The target was a MoaD/ThiS family protein from a Deltaproteobacteria bacterium.

Target sequence: MTSRKKRLSLRYVGHIAFLTGKSREAVELDETEDISDLIARLDERYPGLKDLFMPKGGVFNSRTGILVRRAGQPTFSVIDEGERVEDGDIITLW

Starting nanobody, numbered sequentially along the chain: QVQLVESGGGLVQAGGSLRLSCAASESISSFDFMGWFRQAPGPEREFVATIALSDGSTYYRNSVKGRFTISRDNAKNTVYLQMNNMKPEDTAVYYCAAARQLSGNPDDFKTYWGQGTQVTVSS

The predicted pose of the binder on its target:
Amino acid sequence: MTSRKKRLSLRYVGHIAFLTGKSREAVELDETEDISDLIARLDERYPGLKDLFMPKGGVFNSRTGILVRRAGQPTFSVIDEGERVEDGDIITLW
Amino acid sequence: QVQLVESGGGLVQAGGSLRLSCAASESISSFDFMGWFRQAPGPEREFVATIALSDGSTYYRNSVKGRFTISRDNAKNTVYLQMNNMKPEDTAVYYCAAARQLSGNPDDFKTYWGQGTQVTVSS
């Protein structure tokens, strides 16, 4: 009954790459975690990061973006903080 | 070698203002980004403000938005942080950082750091 993990490959671009000091990173989320949980986990590691995406009350910033590359599907933009992520997703934060 | 030298730190009364300067040893237009980070005792180093040097776009940590302004002077190879209406929670060592993409590899990103300047806000 333990939660399964999802392994994601992150790509950082622009201001996000500057803030994190990296271009790429792997992270693991619990099966039930979504994009907002990912951003929260990254903010713990890189304090201030969530403010670039969710400046007030979880509303996405129009000047940053999250792209998901998922096997068997066209790449898509995240427009909703509750967007699901799947194991093996490649996520670009720009 | 790239050197960044911060200045303008010190002691200020709550509600007061300070202006930090970060002088670079080369043209700041050679960087893609410059910005300010801060570290108080205990917590990790946190983002404060960034500026993209190609187009002047800026981002701020929410707790400083409206109070702090990042700006640049290309002629002086300097980036500034104007800090107004300062609060005790702004007390930290402030670090300047500059970064650029290394030629030949778009995934290679080099960040340079200053040595830091102490800012203390008394109540």

All structures, and all verdicts on whether a change strengthened, weakened or maintained binding, came from computation rather than measurement.

## Round 1: F109->T

The CDR3 mutation F109->T was predicted to be harmless. The phenylalanine had rested against A17 and F18 in a target helix, whereas threonine made no lasting contact. Elsewhere, the backbone of binder T58 gained a hydrogen bond to target R63, which may have offset the loss. With no clear advantage, the mutation was not kept.

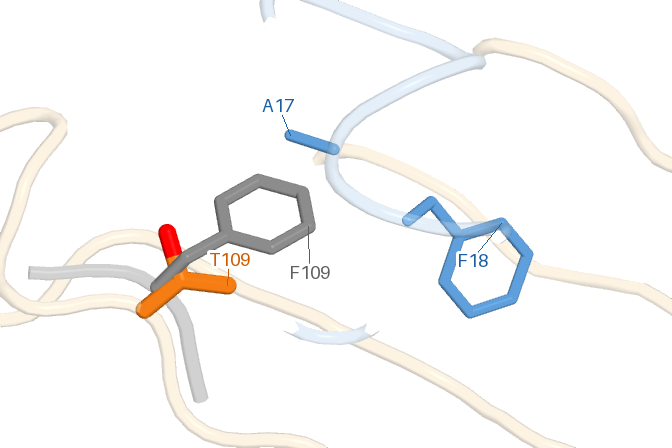
F109->T beside target A17 and F18, with the old side chain gray, the new one orange and target residues blue. Throughout, dashed lines are the polar contacts of just the one model drawn; the text counts only contacts that most of the models share.

## Round 2: A99->S

A99->S, also in CDR3, was predicted to be helpful. Both side chains touched target F18, and the added hydroxyl formed no hydrogen bond to the target. Binder F109, however, left F18 and picked up target K22 and S23, so the benefit may have come from a resettling of the loop. This variant became the working design.

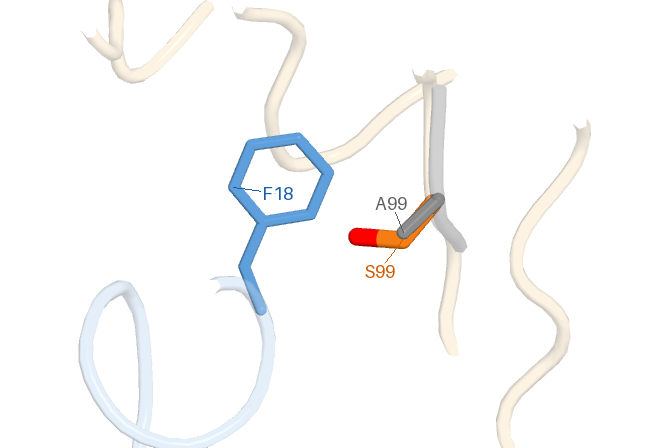
A99->S beside target F18.

## Round 3: F109->D

The predicted effect of F109->D was strongly negative. The ring had lain across target A17, G21, K22 and S23, and with aspartate no reliable complex could be modelled. Since neutral threonine had been tolerated earlier, the charge may have been the problem, or the ring may have mattered more in its new position. F109 stayed.

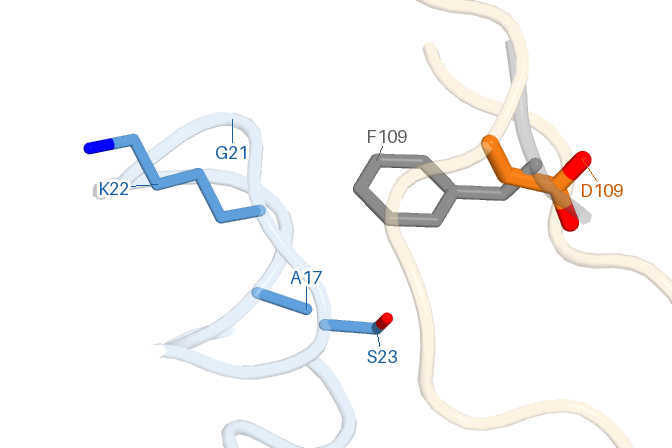
F109->D overlaid on the earlier pose, with target A17, G21, K22 and S23.

## Round 4: F109->Y

F109->Y was inferior to the working design by the score. Tyrosine kept target A17 and G21, touched F18 and hydrogen-bonded to its backbone, but gave up K22 and S23. The new bond apparently did not repay the ring's displacement, and the mutation was dropped.

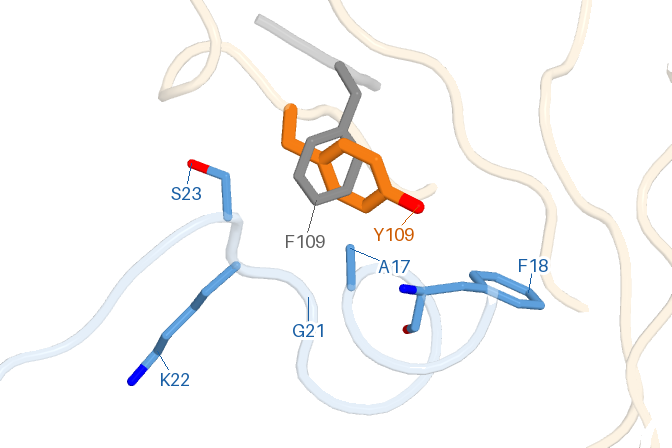
F109->Y with target A17, F18, G21, K22 and S23.

## Round 5: D107->W

In CDR3, D107->W was predicted to be highly damaging. Aspartate had hydrogen-bonded to target S23 and formed a salt bridge with R24 on a target strand. Tryptophan, which has no charge to offer an arginine, lay against target V13 instead. Binder N62 also lost a hydrogen bond to target D51. D107 was retained.

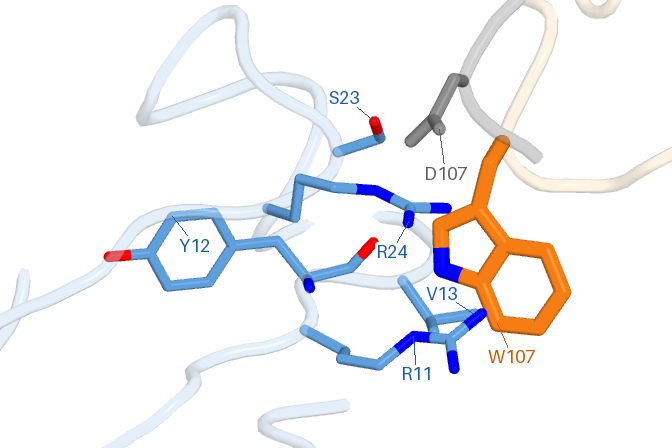
D107->W with target R11, Y12, V13, S23 and R24.

## Round 6: S99->T, D107->F, F109->Y

Together, the CDR3 mutations S99->T, D107->F and F109->Y were far inferior by the score. T99 still touched target F18, but F107 exchanged the bonds to S23 and R24 for packing against target R11 and V13. Y109 met target V13 and A17 and hydrogen-bonded to the G14 backbone. Losing the salt bridge plausibly contributed, although the effects could not be separated. All three were discarded.

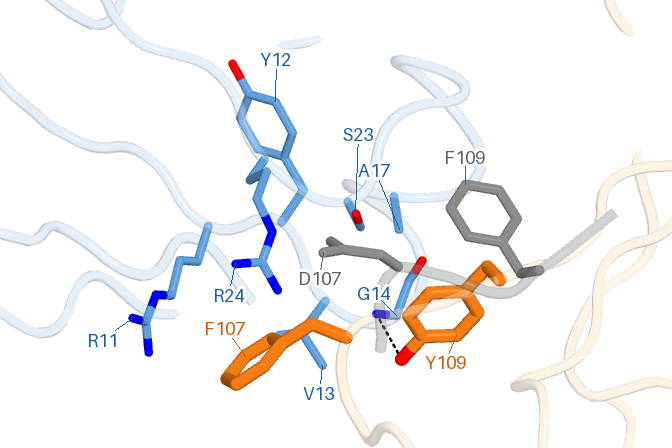
D107->F and F109->Y with target R11, V13, G14, A17, S23 and R24.

## Round 7: D107->S

D107->S had a large negative predicted effect. Serine only grazed target V13, the bonds to S23 and R24 disappeared, and binder E44 lost contact with target P47. A small polar residue had now fared as poorly as a bulky one, suggesting that the missing carboxylate mattered more than size. The working design was unchanged.

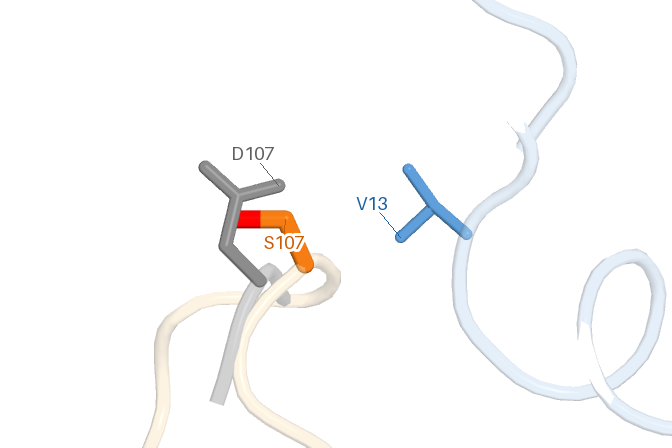
D107->S near target V13, with the old binder overlaid on the new pose.

## Round 8: A97->Y

A97->Y, at the base of CDR3, was predicted to be very harmful. The alanine methyl group had sat against target F18, and the tyrosine variant gave no dependable pose. There was probably too little room for another ring there, so alanine remained.

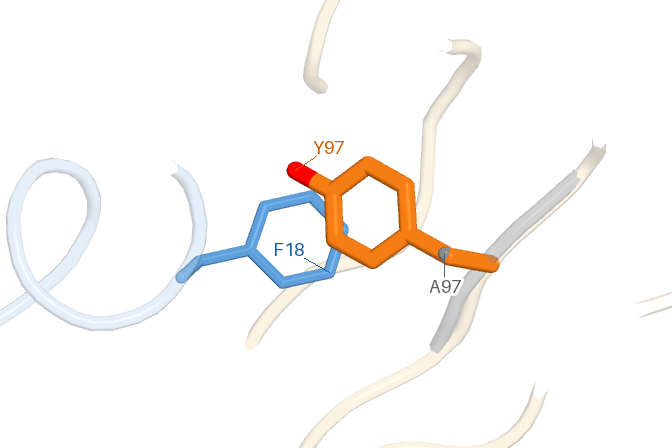
A97->Y overlaid on the earlier pose, beside target F18.

## Round 9: F33->Y

The CDR1 mutation F33->Y was predicted to be advantageous. Tyrosine preserved the ring's packing against target G14, H15 and F18 and added a hydrogen bond to the H15 backbone. Unlike at position 109, the hydroxyl found a partner without sacrificing existing contacts, which likely explained the gain. Y33 joined S99 in the working design.

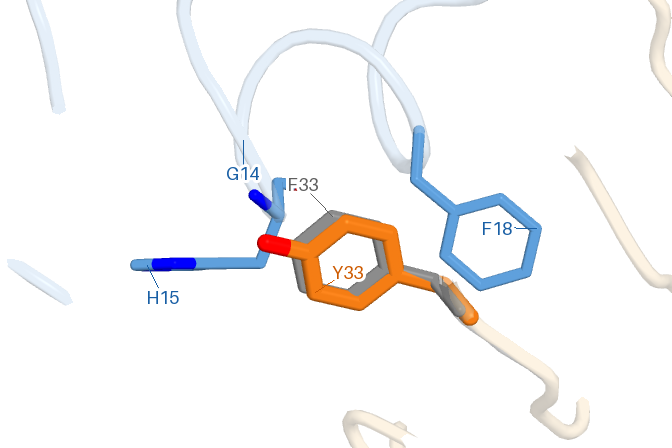
F33->Y with target G14, H15 and F18.

## Round 10: M34->Q, G35->R, T111->S

Combining M34->Q and G35->R in CDR1 with T111->S in CDR3 was predicted to be severely damaging. Each original residue had only brushed target F18. Afterwards, Q34 had no stable contact, S111 packed against F18, R35 lay on target F18 and L19, and the binder sat differently. A long, charged side chain on this hydrophobic patch could have forced the shift, but it was not tested alone. The set was rejected.

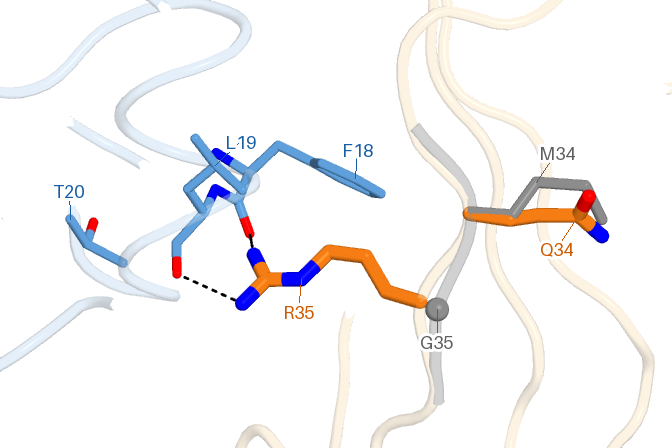
G35->R and M34->Q with target F18, L19 and T20, the old binder overlaid on the new pose.

## Round 11: Y33->I, R100->Q, N105->G

Y33->I, with R100->Q and N105->G in CDR3, had a strongly negative predicted effect. No trustworthy complex emerged. Of the replaced residues, only Y33 had steadily engaged the target, and isoleucine could supply neither its flat ring nor its hydrogen bond. The other two mutations might also have disturbed CDR3. None was carried forward.

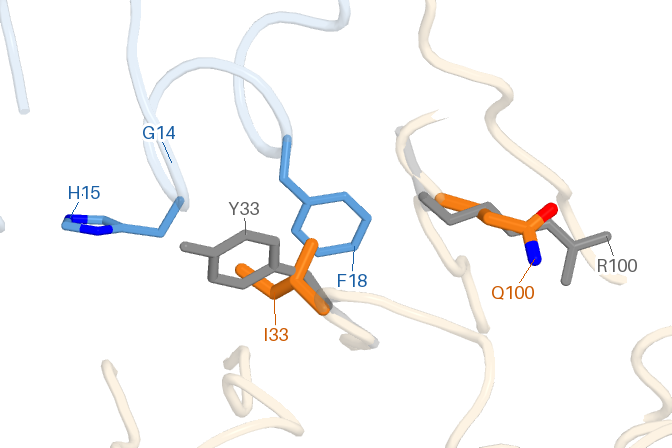
Y33->I and R100->Q overlaid on the earlier pose, with target G14, H15 and F18.

## Round 12: S57->D, S99->F, T111->Y

With S57->D in CDR2 and S99->F and T111->Y in CDR3, the variant was superior by the score. S57 had made no persistent contact, while D57 lightly touched target R63. F99 extended its position's packing from target F18 to A17. Y111 turned a glancing contact into packing against target F18 and G21, with a hydrogen bond to the F18 backbone. Binder F109 meanwhile released target A17 and S23. Fuller aromatic coverage of the helix was a plausible cause, though no single mutation could be credited. All three entered the working design.

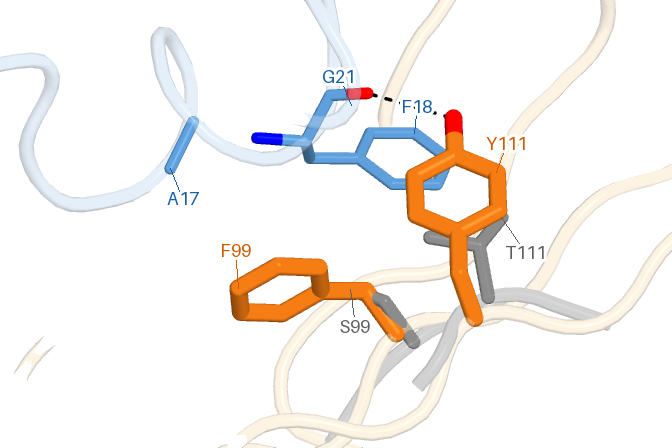
T111->Y and S99->F with target A17, F18 and G21.

## Round 13: Y33->N, D107->T, F109->Y

The combination of Y33->N, D107->T and F109->Y was predicted to be very harmful. It removed the ring against target G14, H15 and F18 and the charge facing R24, and altered the residue lying on G21 and K22. No credible pose remained to apportion the blame, and the combination was set aside.

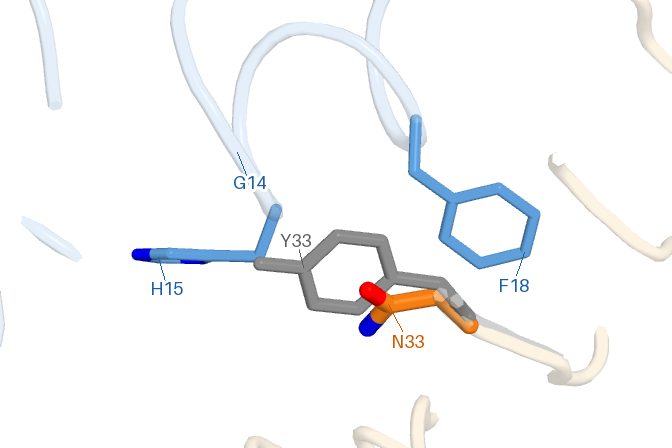
Y33->N overlaid on the earlier pose, with target G14, H15 and F18.

## Round 14: D107->T

On its own, D107->T was far inferior by the score. Aspartate had still been bonded to target S23 and R24, and the threonine variant could not be placed with confidence. Even with the added aromatic packing, the design seemed to depend on this charge pair. D107 stayed.

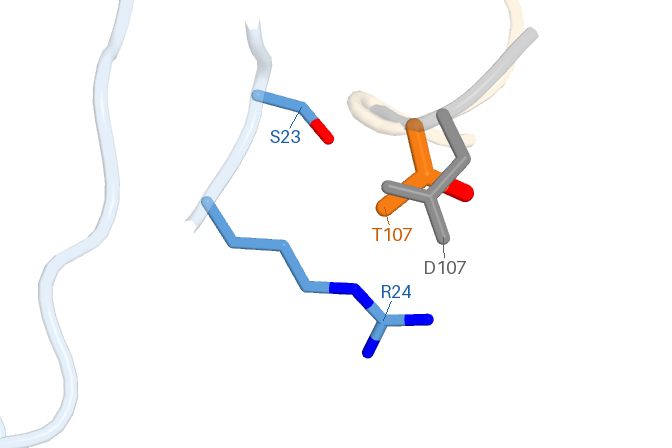
D107->T overlaid on the earlier pose, with target S23 and R24.

## Round 15: Y59->D

In CDR2, Y59->D was predicted to be highly damaging. Tyrosine had packed against target H15 and R63, and aspartate yielded no convincing complex. Although a carboxylate can pair with arginine, this site appeared to need the ring's reach and broad surface. Y59 was kept.

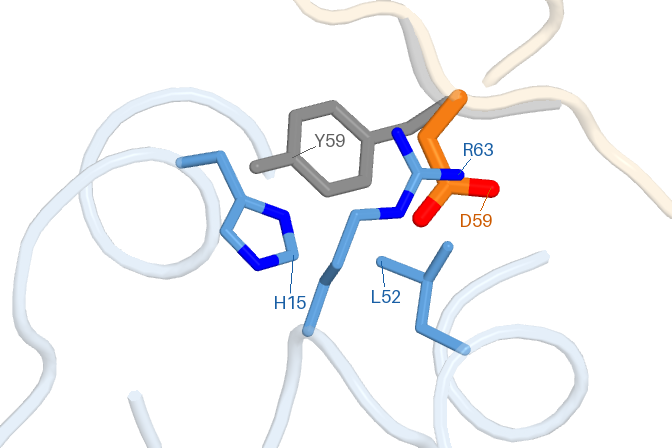
Y59->D overlaid on the earlier pose, with target H15, L52 and R63.

## Round 16: G35->Y, T50->I, T58->D

The predicted effect of G35->Y in CDR1, with T50->I and T58->D in CDR2, was sharply negative. G35 had skimmed target F18, T50 had packed against it, and the T58 backbone had hydrogen-bonded to target R63. The variant had no reliable pose. Crowding around F18 was a reasonable but unproven explanation, and the mutations were not adopted.

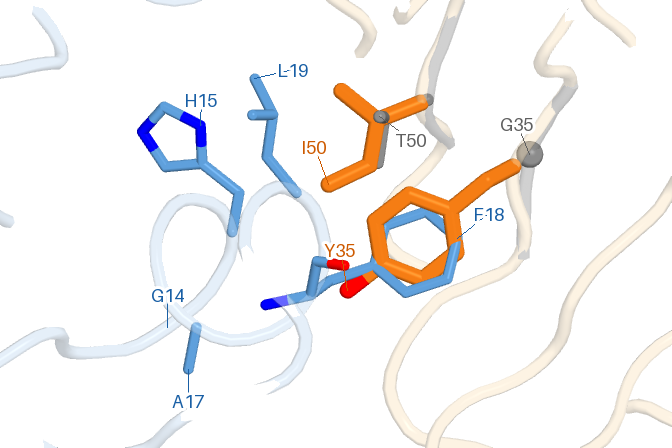
T50->I and G35->Y overlaid on the earlier pose, with target G14, H15, A17, F18 and L19.

## What the target wants

The best design came from round 12 and carried F33->Y, S57->D, A99->F and T111->Y. It was far superior to the starting nanobody by the score, and its interface was modelled with confidence.

Final sequence: QVQLVESGGGLVQAGGSLRLSCAASESISSFDYMGWFRQAPGPEREFVATIALSDGDTYYRNSVKGRFTISRDNAKNTVYLQMNNMKPEDTAVYYCAAFRQLSGNPDDFKYYWGQGTQVTVSS

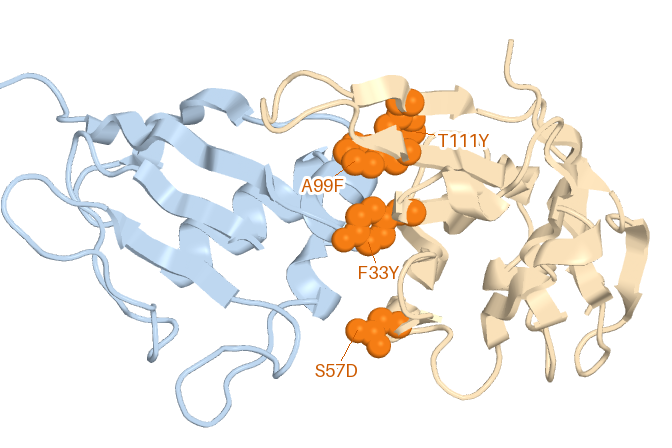
The final complex, with the target pale blue, the binder pale orange and side chains that differ from the start as orange spheres.

The predictions favored surrounding target F18 and its helix with aromatic side chains, here binder Y33, F37, F99 and Y111, with both tyrosines also hydrogen-bonding to the target backbone. They favored aspartate at 107 to pair with target R24, tyrosine at 59 against H15 and R63, and phenylalanine at 109 over G21 and K22. Framework residues E44, E46, F47, R61 and N62 completed the interface around target P47, G48, D51 and L52, but were never varied.

The changes to avoid, by these predictions, were neutralizing position 107, placing aspartate at 59 or 109, putting tyrosine at 109 and crowding position 97. Enlarging G35 or removing the ring at 33 also looked unfavorable, although both were tried only alongside other mutations.